# A nanobody against the helix and strand surface of a damage-inducible protein

The surface that this nanobody covered on its target, a damage-inducible protein, had two neighbouring parts. One was helical and mixed leucines with lysines and other polar residues. The other was built from strands and exposed both aliphatic and aromatic side chains. All structures and binding effects described here were computed predictions, and none was measured.

Target sequence: MYTLFVTNKGKRDLKKCQRQQKDMAKLKAILELLLAGEALPNKNKDHPLIGNYVGHRECHIEPDWLLIYRINEDEKLIELVRTGSHSELFS

Starting nanobody sequence: EVQLVESGGGLVQPGRSLTLSCAASGFPFTELDMGWYRQAPGKQRELVAAIVRLFTNYADSVKGRFTISRDNAKNSIYLQMNSLRPEDTALYYCAARRPGYVKIYWGQGTQVTVSS

Residues are numbered sequentially along each chain, without an antibody numbering scheme. At the start, the binder's CDR2 lay mainly against the helices, with Arg53, Leu54 and Phe55 gathered around target Leu14. In CDR3, Arg97 and Val102 rested on target Phe5, a strand residue, while framework Tyr37 hydrogen-bonded to target Thr3. Each round made one swap in the parent sequence, meaning the best design up to that point.

## Round 1: V52I

Variant V52I, assessed against the target, showed a loss in predicted affinity. Val52 in CDR2 sat against target Leu4, and isoleucine kept that contact without finding another partner for its extra carbon. A salt bridge appeared between binder Asp33 and target Lys11, so the contacts alone did not explain the loss. Valine stayed.

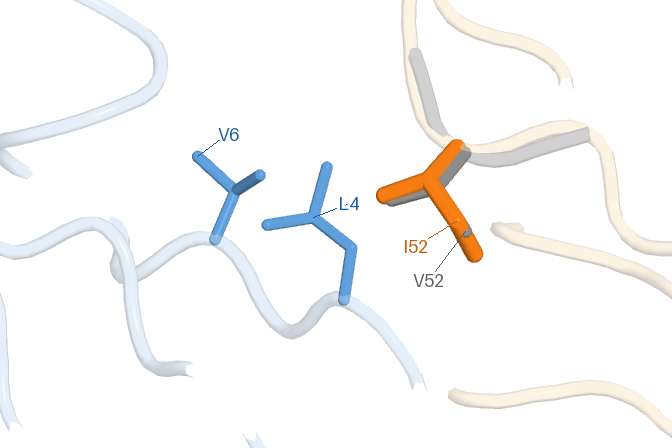
V52I beside target Leu4 and Val6, with the old side chain in gray, the new one in orange and target residues in blue. Only one of the repeated predictions is pictured each time, with dashes for its possible hydrogen bonds; the text goes by what most predictions agree on, which may be fewer bonds.

## Round 2: R97M

R97M was predicted to make the binder bind the target far worse. Arg97 in CDR3 had lain against target Phe5, whereas the methionine variant could not be placed reliably. Arginine's flat, charged tip can interact favorably with aromatic rings, which may be what methionine lacked. The swap was dropped.

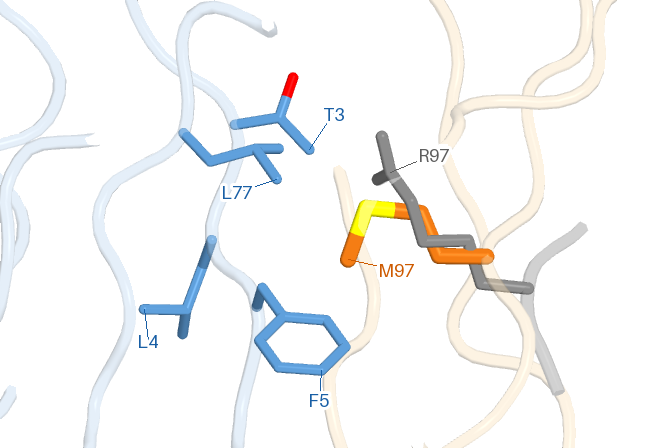
R97M with target Thr3, Leu4, Phe5 and Leu77.

## Round 3: V52Y

V52Y rendered the modelled binder less potent at binding the target. Tyrosine kept the contact with target Leu4 and added a hydrogen bond to its backbone, but binder Arg53 lost target Val6 and binder Leu54 lost target Met24. Both larger residues had now fared worse than valine, suggesting little spare room here, and the parent sequence stood.

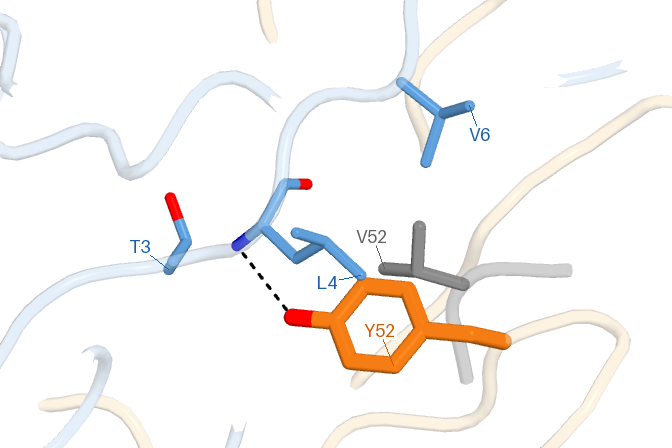
V52Y with target Thr3, Leu4 and Val6.

## Round 4: P99I

The P99I variant's computed affinity was higher than that of the parent sequence. Pro99 in CDR3 had only grazed target Asn8 and Lys11. Isoleucine settled against Lys11, and Glu31 in the binder's CDR1 gained a salt bridge to the same residue. A lysine offers both a hydrocarbon stem and a charged tip, and the gain plausibly came from engaging both. P99I was carried forward.

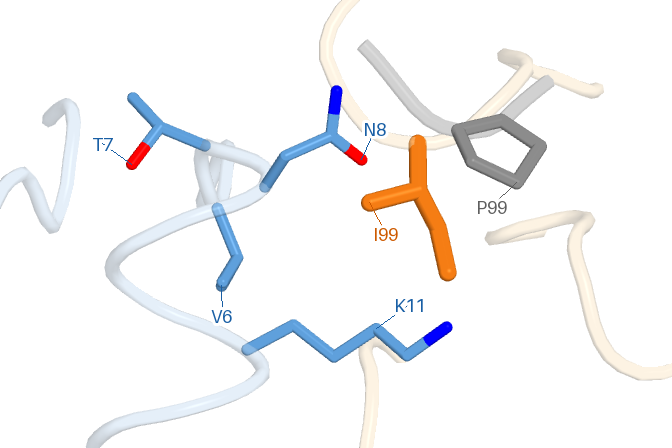
P99I with target Val6, Thr7, Asn8 and Lys11.

## Round 5: Y101G

There was reason to expect that Y101G made binding much weaker. Tyr101 in CDR3 had only brushed target Phe5, yet the glycine variant had no dependable binding pose. So slight a contact hardly explained the loss, and glycine may instead have made the loop too flexible. Tyrosine was retained.

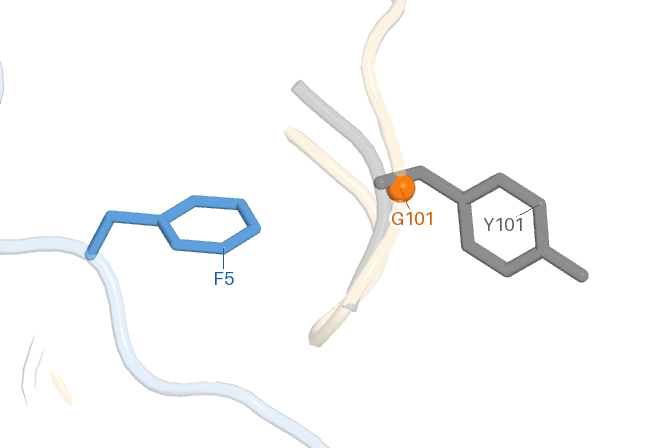
Y101G, laid onto the earlier design's pose, near target Phe5.

## Round 6: V102Y

Variant V102Y brought a gain in predicted affinity. Val102 in CDR3 had touched target Phe5 and Leu77. Tyrosine kept both, reached target Glu79, and formed hydrogen bonds with that residue and target Arg70. It seemed to suit a hydrophobic patch with a charged rim, offering a ring to the first and a hydroxyl to the second. V102Y joined the parent sequence.

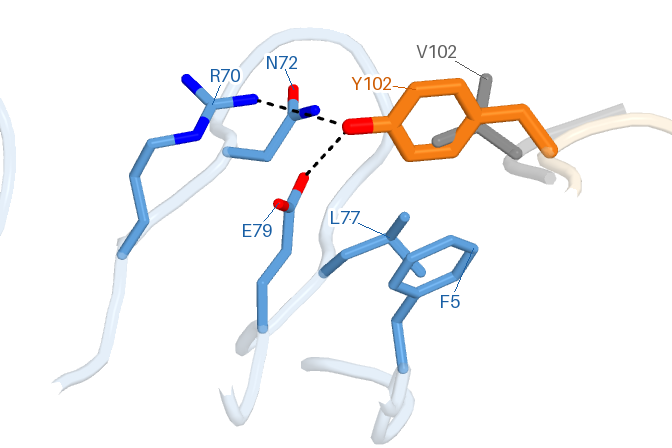
V102Y with target Phe5, Arg70, Asn72, Leu77 and Glu79.

## Round 7: Y101M

With Y101M, the binder was predicted to bind about as well as before. Methionine, like tyrosine, made only glancing contact with target Phe5. Taken with the glycine result, this suggested that the position needed a side chain, perhaps to steady the loop, but no aromatic ring. The parent sequence kept Tyr101.

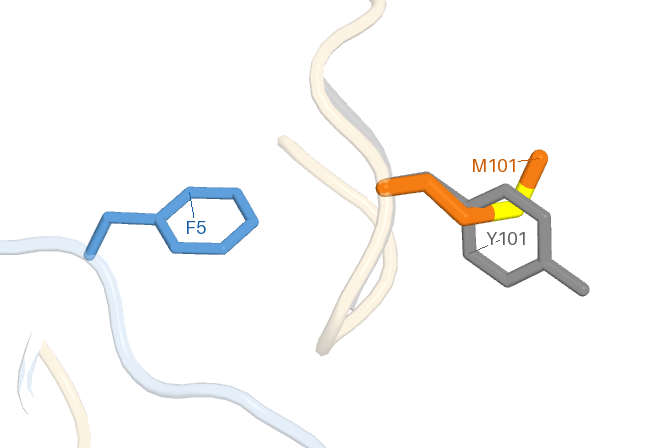
Y101M near target Phe5.

## Round 8: G100Y

G100Y rendered the binder far less potent in the binding prediction. Gly100 in CDR3 had lightly touched target Phe5, Val6 and Asn8, and with tyrosine no trustworthy complex emerged. The loop probably ran too close to the target strand to admit a large side chain, or needed a backbone shape that favors glycine. The swap was set aside.

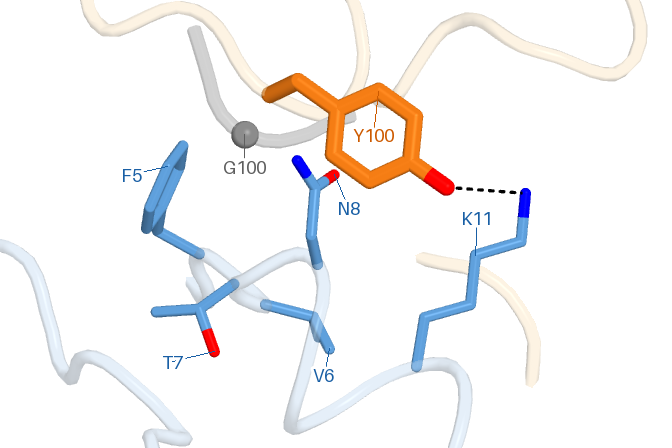
G100Y with target Phe5, Val6, Thr7, Asn8 and Lys11.

## Round 9: I99F

Compared with the parent sequence, the I99F variant had much lower predicted affinity. Phenylalanine still lay against target Lys11, as isoleucine had, but binder Arg53 lost its contact with target Leu14. The bulkier ring may have disturbed the seating of CDR2, although that change accounted only loosely for so large a drop. Ile99 remained.

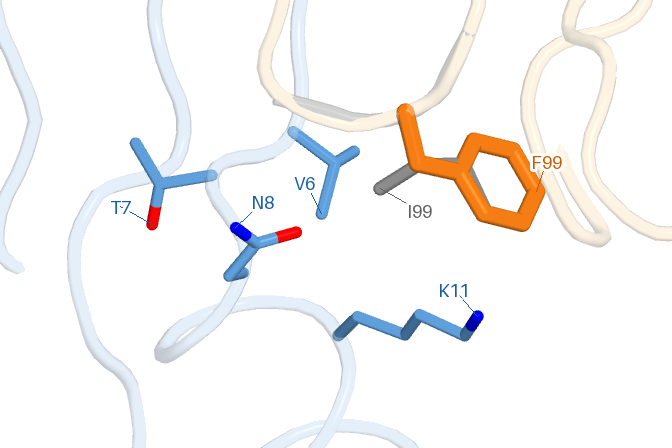
I99F with target Val6, Thr7, Asn8 and Lys11.

## Round 10: R97N

R97N was expected to make binding far weaker. In this parent sequence, binder Arg97 touched both Phe5 and Leu77 of the target, while the asparagine variant's placement was uncertain. A short, neutral amide probably could replace neither arginine's reach nor its charge. Arginine stayed.

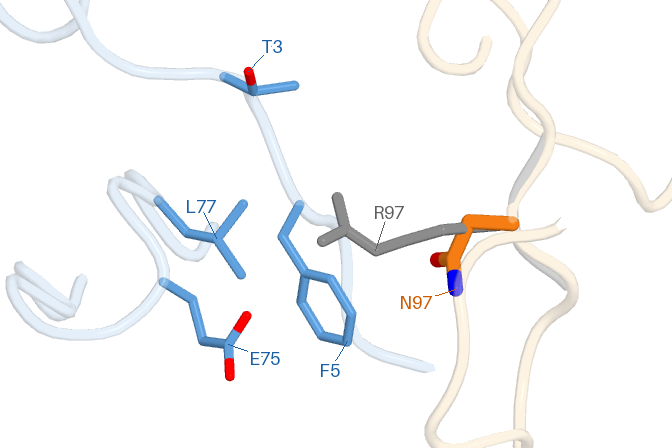
R97N, laid onto the earlier design's pose, with target Thr3, Phe5, Glu75 and Leu77.

## Round 11: R97F

Variant R97F showed a large loss in computed affinity. Arginine's contacts with target Phe5 and Leu77 gave way to a complex that could not be modelled with confidence. Although both partners were hydrophobic, a rigid nonpolar ring was apparently a poor substitute for a long, flexible, charged side chain. The swap was not kept.

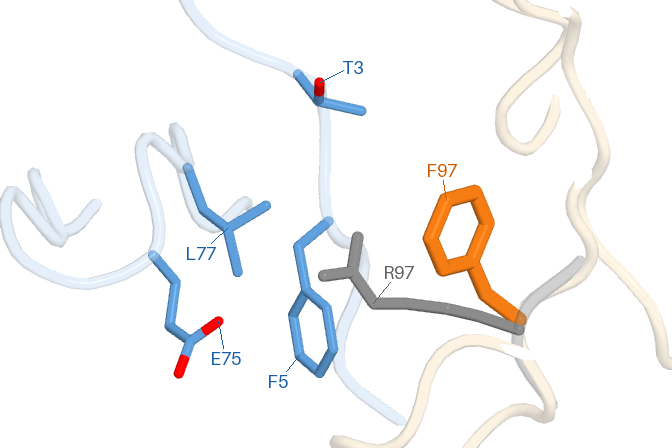
R97F, laid onto the earlier design's pose, with target Thr3, Phe5, Glu75 and Leu77.

## Round 12: N57F

N57F was predicted to make the binder bind the target better. Asn57 in CDR2 had reached only target Leu35. Phenylalanine kept that contact and spread across target Lys28, Leu31 and Glu32 on the helical side and Leu4 on the strand side, probably filling a largely nonpolar hollow between them. Binder Thr56 also gained a backbone hydrogen bond to target Lys28, while binder Phe55 gave up target Leu4. N57F was carried forward.

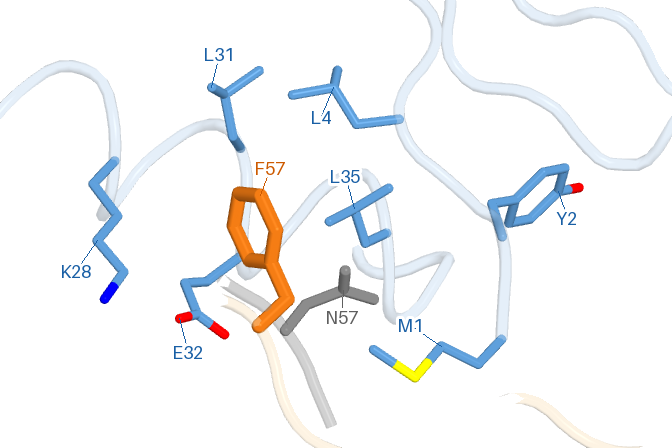
N57F with target Leu4, Lys28, Leu31, Glu32 and Leu35.

## Round 13: I99T

I99T left the modelled binder about equally potent at binding the target. Threonine leaned on target Lys11 just as isoleucine had. Both branch at the beta carbon, so a compact, branched shape may have mattered more than hydrophobicity, which would also fit the poorer showing of proline and phenylalanine. The parent sequence kept Ile99.

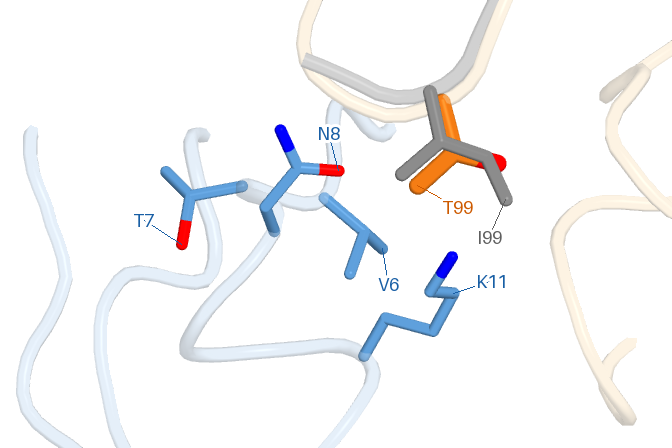
I99T with target Val6, Thr7, Asn8 and Lys11.

## Round 14: L54S

The L54S variant's predicted affinity fell far below that of the parent sequence. Leu54 in CDR2 had covered Gln18 and Met24 on the target's helical surface, and the serine variant yielded no reliable arrangement. Serine was probably too small and polar to bury this patch. Leucine was retained.

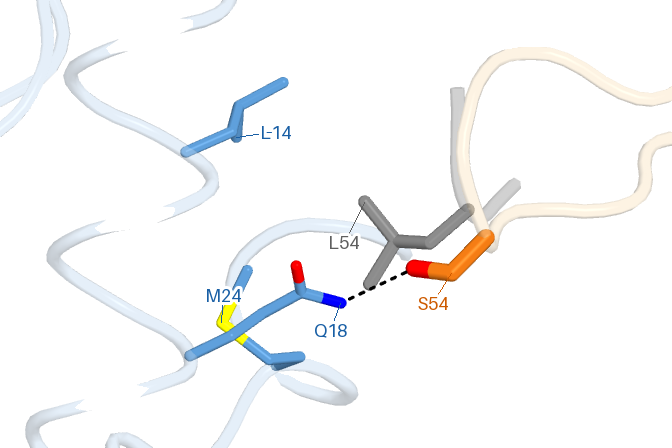
L54S with target Leu14, Gln18 and Met24.

## Round 15: R97L

There was reason to expect that R97L made binding weaker. Leucine held on to target Phe5 but lost target Leu77, and binder Arg53 came near target Lys11, bringing two positive charges together. Leucine seemed to supply only part of arginine's packing. The setback was smaller than those from the other swaps at this position, though those had different parent sequences. Arg97 stayed.

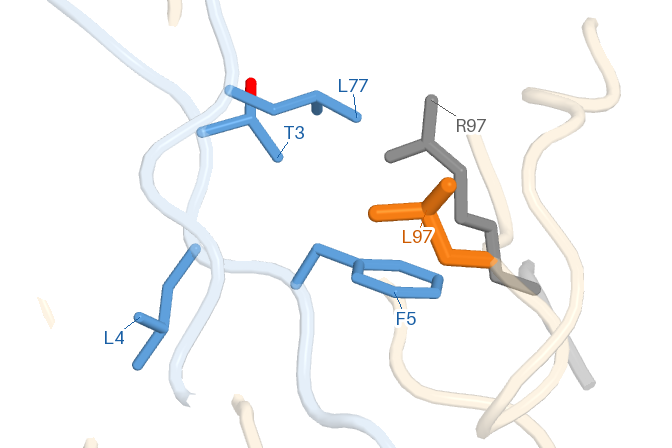
R97L with target Thr3, Leu4, Phe5 and Leu77.

## Round 16: F57L

Variant F57L, assessed against the target, lost predicted affinity. Leucine touched only target Leu35, giving up Leu4, Lys28, Leu31 and Glu32. A backbone-to-backbone hydrogen bond between binder Gly100 and target Val6 also disappeared. Binder Phe55 regained target Leu4 and framework Leu47 met target Thr3, but these apparently did not compensate. The site seemed to need the breadth of a ring as well as its hydrophobicity, and Phe57 remained.

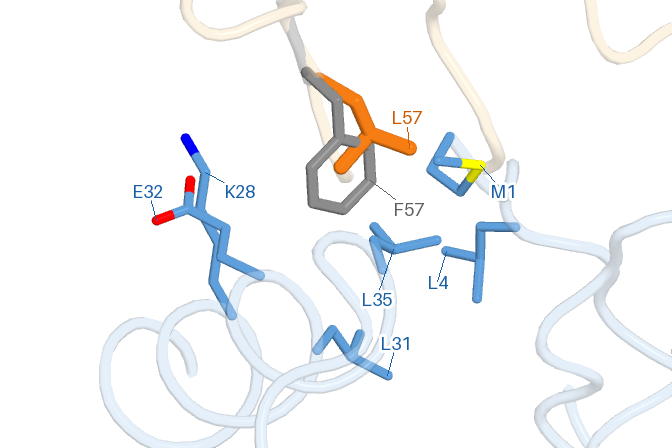
F57L with target Leu4, Lys28, Leu31, Glu32 and Leu35.

## Round 17: L54M

L54M was predicted to make little difference to how well the binder bound. Methionine kept leucine's contact with target Gln18 and traded target Met24 for Leu14. Set beside the serine result, this suggested that the patch needed a sizeable nonpolar side chain but tolerated some variation in shape. The parent sequence kept Leu54.

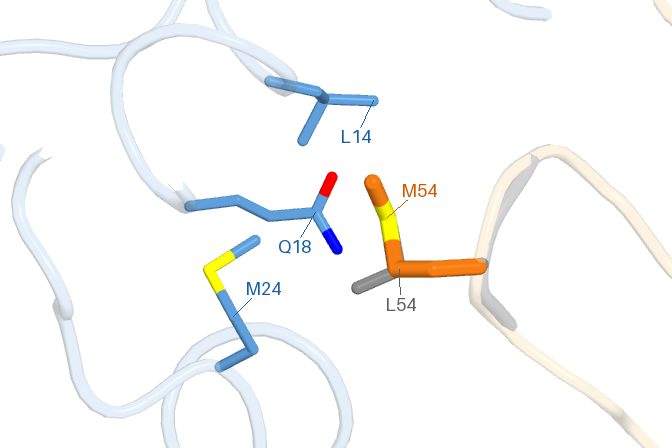
L54M with target Leu14, Gln18 and Met24.

## The design with P99I, V102Y and N57F

The best design of the series carried P99I, V102Y and N57F. It ranked far above the start in predicted binding, and its interface was modelled with confidence.

Final nanobody sequence: EVQLVESGGGLVQPGRSLTLSCAASGFPFTELDMGWYRQAPGKQRELVAAIVRLFTFYADSVKGRFTISRDNAKNSIYLQMNSLRPEDTALYYCAARRIGYYKIYWGQGTQVTVSS

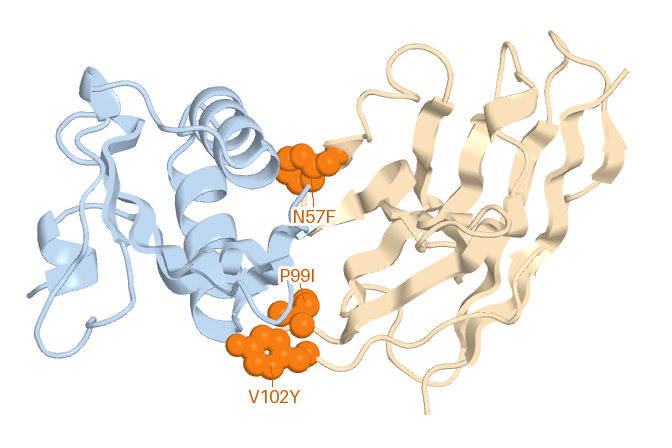
The whole final complex, with the target in pale blue, the binder in pale orange and the side chains changed by N57F, P99I and V102Y as orange spheres.

## What the predictions favored for this target

On the helical side, the predictions favored substantial nonpolar side chains in CDR2. Phenylalanine at binder position 57 spanned target Leu4, Leu31 and Leu35, where asparagine and leucine reached only Leu35. Position 54 accepted leucine or methionine beside target Gln18. Binder Arg53 and Phe55 also carried this side, both touching target Leu14, though neither was varied. At target Lys11, the favored arrangement was isoleucine or threonine at binder position 99, with a salt bridge from binder Glu31.

On the strand side, the predictions favored binder Arg97 and Tyr102 together on target Phe5 and Leu77, with the tyrosine hydrogen-bonded to target Arg70 and Glu79. Glycine suited binder position 100, where the backbone paired with target Val6, and position 101 took either tyrosine or methionine.

The predictions argued against replacing binder Arg97, enlarging Val52, putting a bulky ring at position 99 or 100, or cutting position 54 down to serine or 101 to glycine. Added bulk was favored where it reached more of the target's surface, as at positions 57 and 102, and disfavored where it only met the same partner with a larger side chain.